# Mutations in a nanobody designed against DksA

The target was the RNA polymerase-binding transcription factor DksA from Micrococcaceae.

Target sequence: MSDALDVGSTAATADKGMYRQLLEEKIAEARLQIDRLTADIHEATLAAHDIPADDEHDPEGSTLTLERAREVALLDGTEKSLAELLEAEDRLEKGTYGTCENCGREIPRERLEVRPEARFCVQCASARRR

Starting nanobody, numbered sequentially along its chain: DVQLQASGGGSVQAGGSLRLSCVASQNLSSPALWGWYRQVPGSQRERVALITGSLPLYAGSVEGRFTISRDNAKNSIYLQMNNLKPEDSAVYYCRAIGGGSYWGQGTQVTVSS

Predicted starting complex, target first:
Amino acid sequence: MSDALDVGSTAATADKGMYRQLLEEKIAEARLQIDRLTADIHEATLAAHDIPADDEHDPEGSTLTLERAREVALLDGTEKSLAELLEAEDRLEKGTYGTCENCGREIPRERLEVRPEARFCVQCASARRR
Amino acid sequence: DVQLQASGGGSVQAGGSLRLSCVASQNLSSPALWGWYRQVPGSQRERVALITGSLPLYAGSVEGRFTISRDNAKNSIYLQMNNLKPEDSAVYYCRAIGGGSYWGQGTQVTVSS
């Protein structure tokens, strides 16, 4: 009985309102970023098609290719971040937020304030990809 | 709560076509993204095609050969896969990210030489 109540009143649980707001802000930012990156990649794709093929040397084509690749990489990161944020929001609603999924110990509040989407404590995250 | 069901996998010879379908059990009114990933044994899942906001996005290796589409009335997306190559062989997974993060069950695509 007391263990369940203590788990429910951990630092992570006591800060539930703060984490919800932080998660919602980050989710909104990630959604906007996905929209912006998608539009930028689309514009970069159209620009590549509109470049005349009258110049065999392609420094502008190489620059556009690098910009598109960078934007795609940023989109990949934002997609992963959004998925993690939504999964963290689900854990917060279900009451399982703040527990390291590898070792079962509490994730420190200081870590969750910086990375509210975290699934692992620092030690377990260091030992593996997040 | 939300379930994604993927179907349409199978075996085909190189140069052939397959059409994958993914049906959501509920209306996904405004997903941030909805698309297809694939996984070869021993590798991580990789993005193949997705619809984000208003635009489709494709992996370079499938661009021009695959077309993703969405039918909101049927709560579905589709992946038309043309000119298939042996390297397209994988388990294909449907994923939606919106009010939550959801994965479908995989469907096997096998392309023989």

All structures and outcomes were computed rather than measured, so every effect on binding is a prediction.

## Trial 1: S30N

The CDR1 mutation S30N increased predicted affinity over the starting design. Serine and asparagine both made a backbone hydrogen bond to target R31, so that contact did not explain the gain. The benefit may have arisen elsewhere, as binder L33 gained packing against target I34, and binder S101 against target A83. This variant became the template, the design on which further mutations were made.

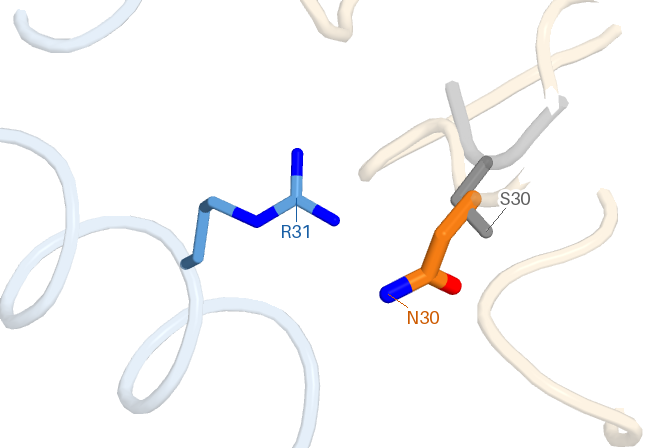
S30N beside target R31, with the old side chain in gray, the new one in orange and the target in blue. Here and below, any dashes link polar atoms that lie close in one sampled model; the description keeps to bonds found in a majority of the models.

## Trial 2: P31W/A32W/G99Y

P31W/A32W/G99Y scored far below the template and was discarded. In CDR1, A32 had packed against target R31 and P31 had grazed it, while G99 in CDR3 had lightly touched target L86. The variant could not be placed confidently on the target. The aromatic rings may have been too bulky, although no single mutation could be blamed.

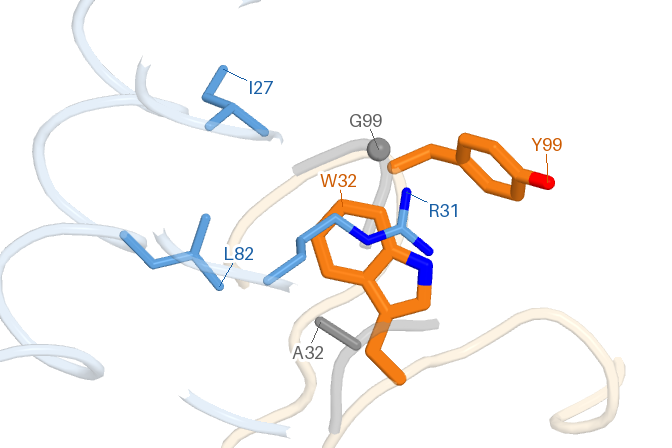
A32W and G99Y with target I27, R31 and L82.

## Trial 3: L33R

With L33R in CDR1, predicted affinity decreased sharply. Leucine had packed against target I34 and E79, whereas arginine yielded no reliable complex. Although a positive charge might have paired with target E79, the long, charged side chain was probably a poor substitute for compact hydrophobic packing. Leucine was retained.

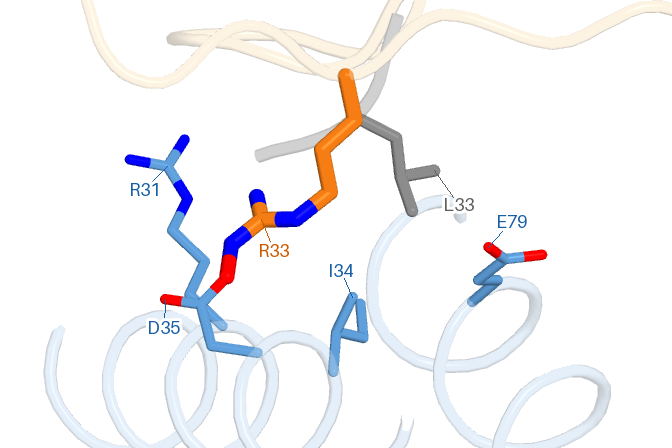
L33R among target R31, I34, D35 and E79.

## Trial 4: L33N/L50N/G100Y

L33N/L50N/G100Y caused a large decrease in predicted affinity and was not kept. Binder L33 had rested against target I34 and E79, while L50 in CDR2 and G100 in CDR3 had only brushed target E79 and L86, respectively. No convincing binding mode emerged. Exchanging leucines for polar asparagines may have removed useful hydrophobic surface, but the tyrosine's effect could not be separated.

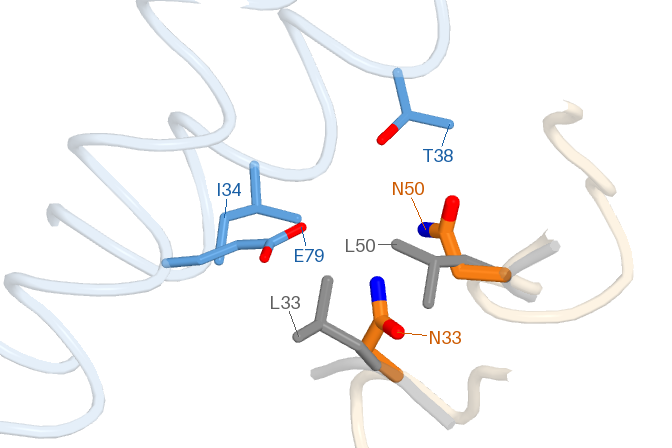
L33N and L50N superimposed on the template's pose, with target I34, T38 and E79.

## Trial 5: P31S

The CDR1 variant P31S scored far below the template. Proline had made only marginal contact with target R31, yet the serine variant had no dependable orientation on the target. The contacts did not account for so large an effect. Proline, which was retained, restricts the backbone and may have held the loop in shape.

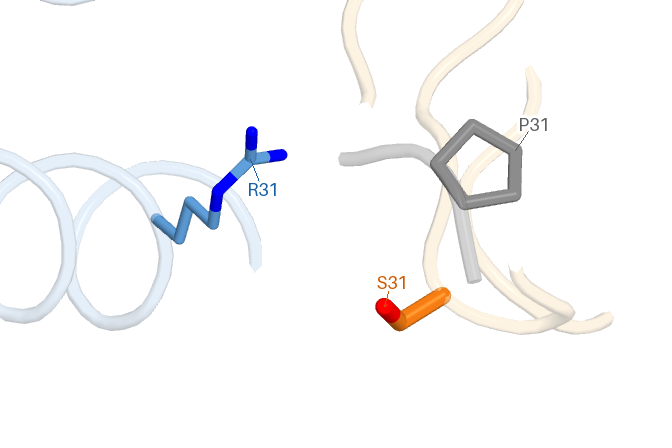
Binder mutation P31S next to target R31.

## Trial 6: G98L

Introducing G98L into CDR3 greatly decreased predicted affinity. Glycine had lain just within reach of target R31 and L86, and with leucine the placement of the nanobody became uncertain. A bulky hydrophobic group may have crowded this part of the loop. The template was unchanged.

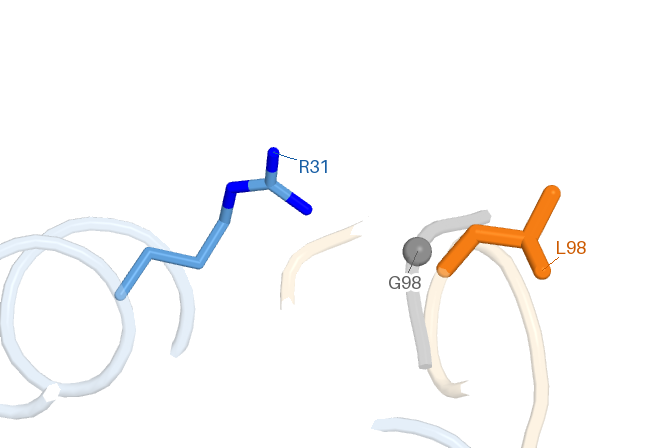
G98L near target R31.

## Trial 7: I97L

Introducing I97L into CDR3 greatly increased predicted affinity. Isoleucine had packed against target L82 in the template, whereas leucine reached L82, A83 and L86. Leucine branches farther from the backbone than its isomer, which probably suited this hydrophobic stretch of helix. Binder L55 also gained packing against target T38, and binder S101 formed a hydrogen bond to target E87. I97L joined S30N in the template.

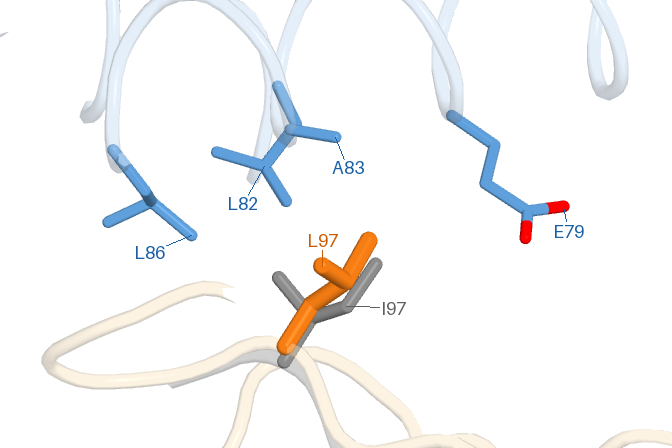
I97L with target E79, L82, A83 and L86.

## Trial 8: P56S/G98D/G99R

P56S/G98D/G99R scored above the template, and all three mutations were carried forward. In CDR2, P56 had grazed target H42, while serine made no persistent contact. In CDR3, D98 stayed at the fringe of target R31 and L86, and R99 brushed target E89 as well as L86. Framework R47 gained packing against target L75, but binder T52 lost its packing against target I34 and its hydrogen bond to target T38.

These contacts offered no clear explanation. Aspartate near target R31 and arginine near target E89 may have supplied complementary charges, which would fit the contrast with the uncharged G98L, but no mutation was tested alone.

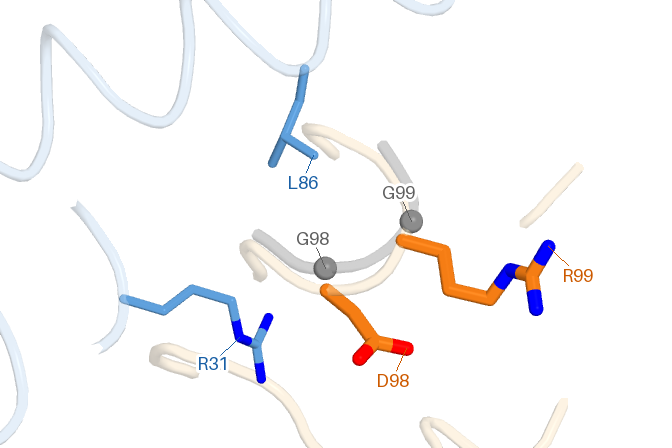
G98D and G99R with target R31 and L86.

## Trial 9: L97P

Predicted affinity decreased steeply with L97P in CDR3. Leucine had covered target L82, A83 and L86, and the proline variant gave no trustworthy complex. The short ring probably could not span that patch and may also have distorted the loop. Leucine stayed in the template.

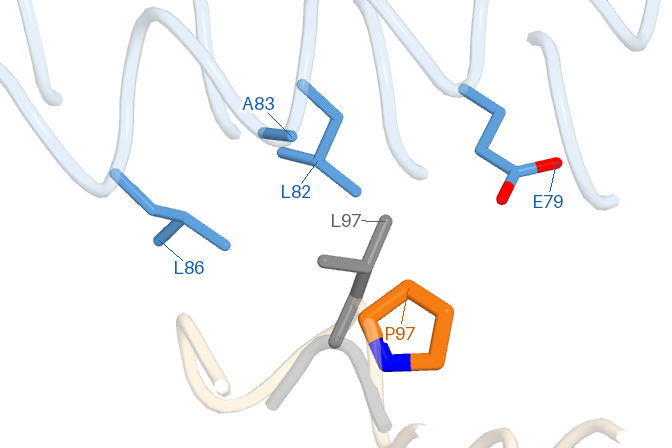
L97P overlaid on the template's pose, with target E79, L82, A83 and L86.

## Trial 10: S101N

S101N in CDR3 left predicted affinity essentially unchanged. Like serine, asparagine packed against target A83 and hydrogen-bonded to target E87, although it no longer packed against E87. Either small polar residue appeared adequate, and the template kept serine.

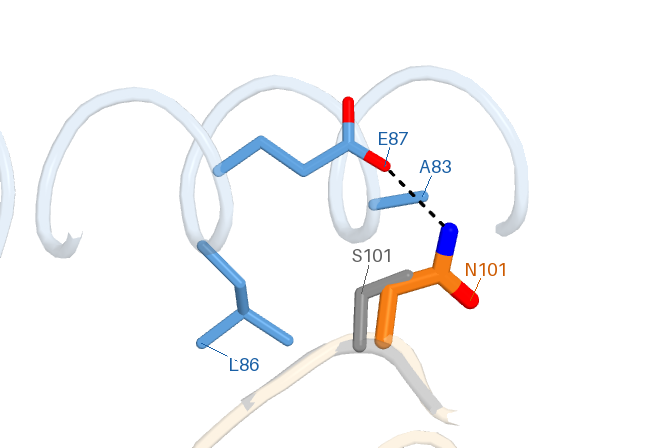
S101N beside target A83, L86 and E87.

## Trial 11: L55N/L57Y/G100M

The combination L55N/L57Y/G100M scored below the template and was set aside. In CDR2, N55 kept the leucine's contacts with target T38 and A39 but lost H42, while Y57 kept target I41 and exchanged T38 and H42 for L75. In CDR3, M100 packed against target D90, where glycine had only skimmed target L86, and neighboring S101 lost its contacts with target A83 and E87. The new packing apparently did not offset these losses, though each mutation's share was unresolved.

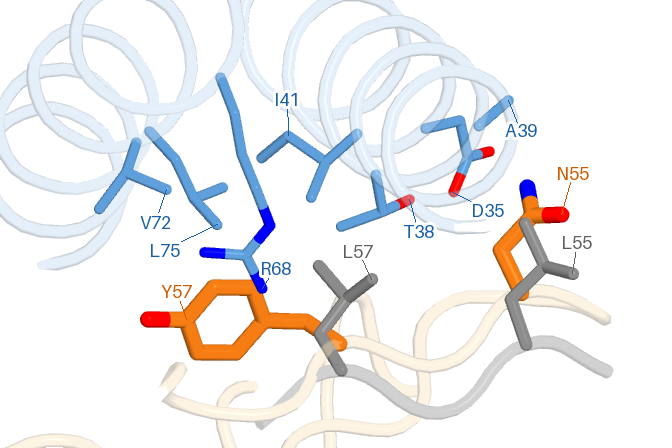
L55N and L57Y with target residues including T38, A39, I41 and L75.

## Trial 12: L33Y/L50N/R95S

L33Y/L50N/R95S decreased predicted affinity by a wide margin and was rejected. Binder R95 in CDR3 had formed a salt bridge with target E79, whereas serine made no stable contact. Binder Y33 kept the leucine's packing against target E79, added a hydrogen bond to it and reached target I34. The faint contact of binder position 50 moved from target L75 to E79.

The nanobody also shifted: its N30 and A32 lost their contacts with target R31, and its Y37 no longer packed against target E79. Loss of the salt bridge was a plausible cause of the decrease, but was not isolated.

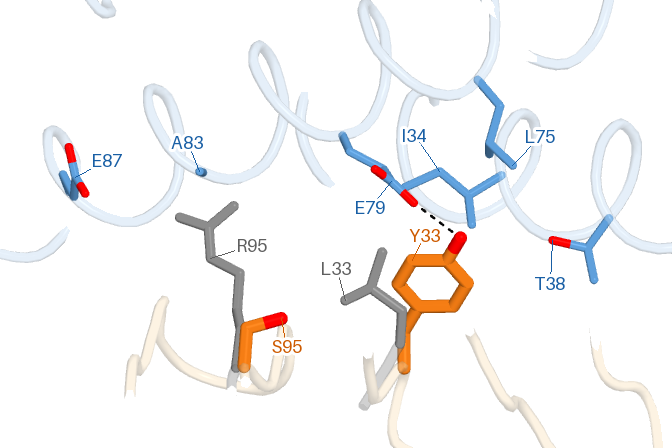
L33Y and R95S with target residues including I34, L75 and E79.

## Trial 13: N30T

The CDR1 variant N30T scored about level with the template. Threonine preserved the backbone hydrogen bond to target R31 seen with serine and asparagine, consistent with a contact that depended little on the side chain. Asparagine was retained.

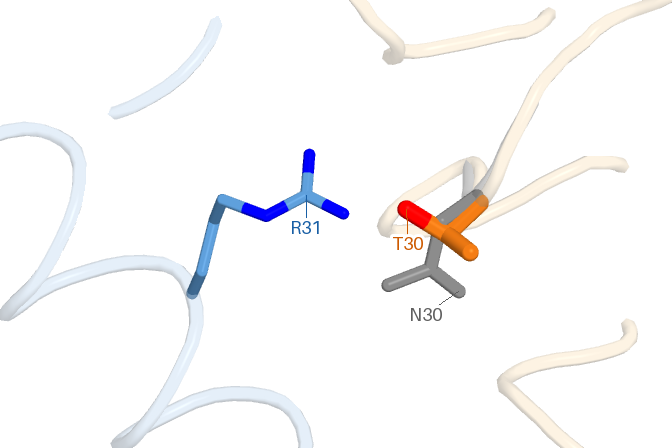
N30T beside target R31.

## Trial 14: S101W

With S101W in CDR3, the design scored far below the template. Serine had packed against target A83 and E87 and hydrogen-bonded to the latter, while tryptophan left the complex poorly defined. Since asparagine had been tolerated, the large indole ring probably exceeded the available space. The mutation was dropped.

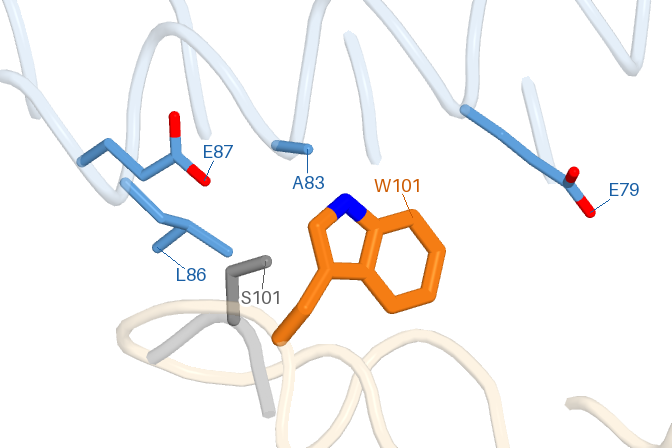
S101W with target E79, A83, L86 and E87.

## Trial 15: T52D/R95K/G100S

T52D/R95K/G100S strongly decreased predicted affinity and was not adopted. Binder T52 in CDR2 had packed against target T38, binder R95 had paired with target E79, and binder G100 had grazed target L86. No reliable arrangement was found for the variant. Aspartate may have been unfavorable near target I34 and D35, or lysine may have lacked the geometry of arginine's salt bridge, but the three mutations could not be disentangled.

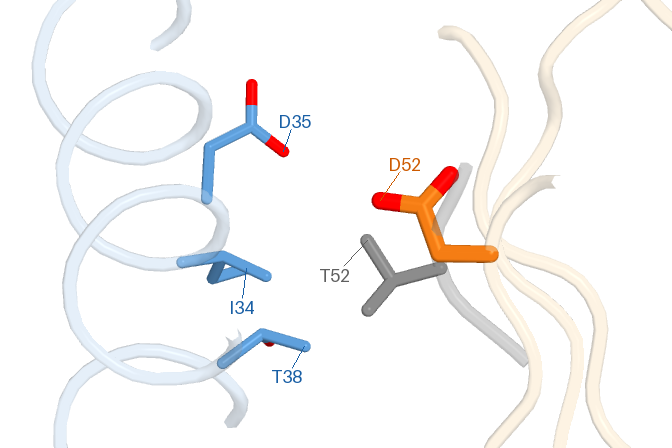
T52D laid onto the template's pose, with target I34, D35 and T38.

## Trial 16: N30G/L57P/R95K

N30G/L57P/R95K scored far below the template, which was retained. Binder N30 had made a backbone hydrogen bond to target R31, binder L57 had packed against target T38, I41 and H42, and binder R95 had paired with target E79. The variant could not be positioned with confidence. Proline may have disrupted CDR2, and glycine may have loosened CDR1. R95K again accompanied a large decrease, but was never tested alone.

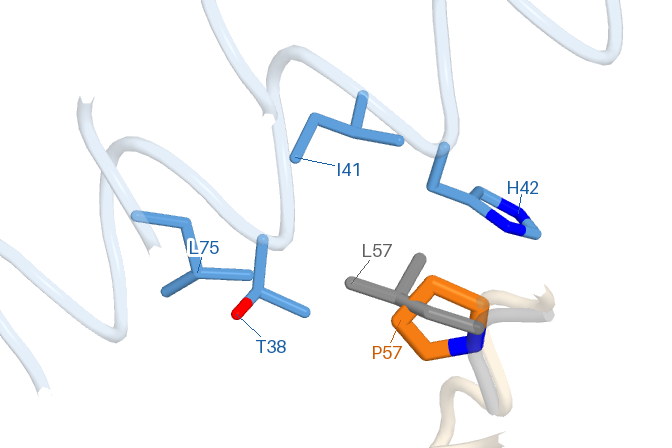
L57P superimposed on the template's pose, with target T38, I41, H42 and L75.

## S30N/P56S/I97L/G98D/G99R

The best design was the template established in trial 8, which carried S30N/P56S/I97L/G98D/G99R and scored far above the starting nanobody.

Final sequence: DVQLQASGGGSVQAGGSLRLSCVASQNLSNPALWGWYRQVPGSQRERVALITGSLSLYAGSVEGRFTISRDNAKNSIYLQMNNLKPEDSAVYYCRALDRGSYWGQGTQVTVSS

Its interface was modeled with confidence and lay across a helical surface of DksA. The contacts also included a backbone hydrogen bond from binder Y58 and a salt bridge from framework E63, both to target R68.

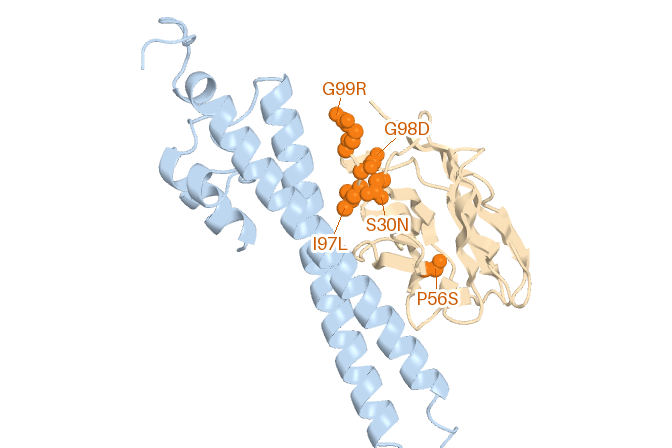
The final complex, with the target in pale blue, the nanobody in pale orange and side chains that differ from the start as orange spheres.

## What the predictions favored against DksA

The predictions favored leucine packing on either side of a charged center. Binder L97 covered target L82, A83 and L86 and gave the largest predicted gain from a single mutation, while binder L55 and L57 together covered target T38, A39, I41 and H42. At the center, target E79 received salt bridges from binder R47 and R95, a hydrogen bond from Y37 and packing from L33, with R47 also pairing with target D76. The case for these arginines and Y37 rested on modeled contacts and, for R95, on combined mutations.

Around this core, the predictions favored asparagine or threonine at binder position 30, proline at 31, and a small polar residue at 101 able to hydrogen-bond to target E87. Binder S56, D98 and R99 were supported only as a group. The individual mutations to avoid were P31S, L33R, L97P, G98L and S101W, and every combination that replaced binder A32, L33, T52, L55, L57 or R95 also decreased predicted affinity.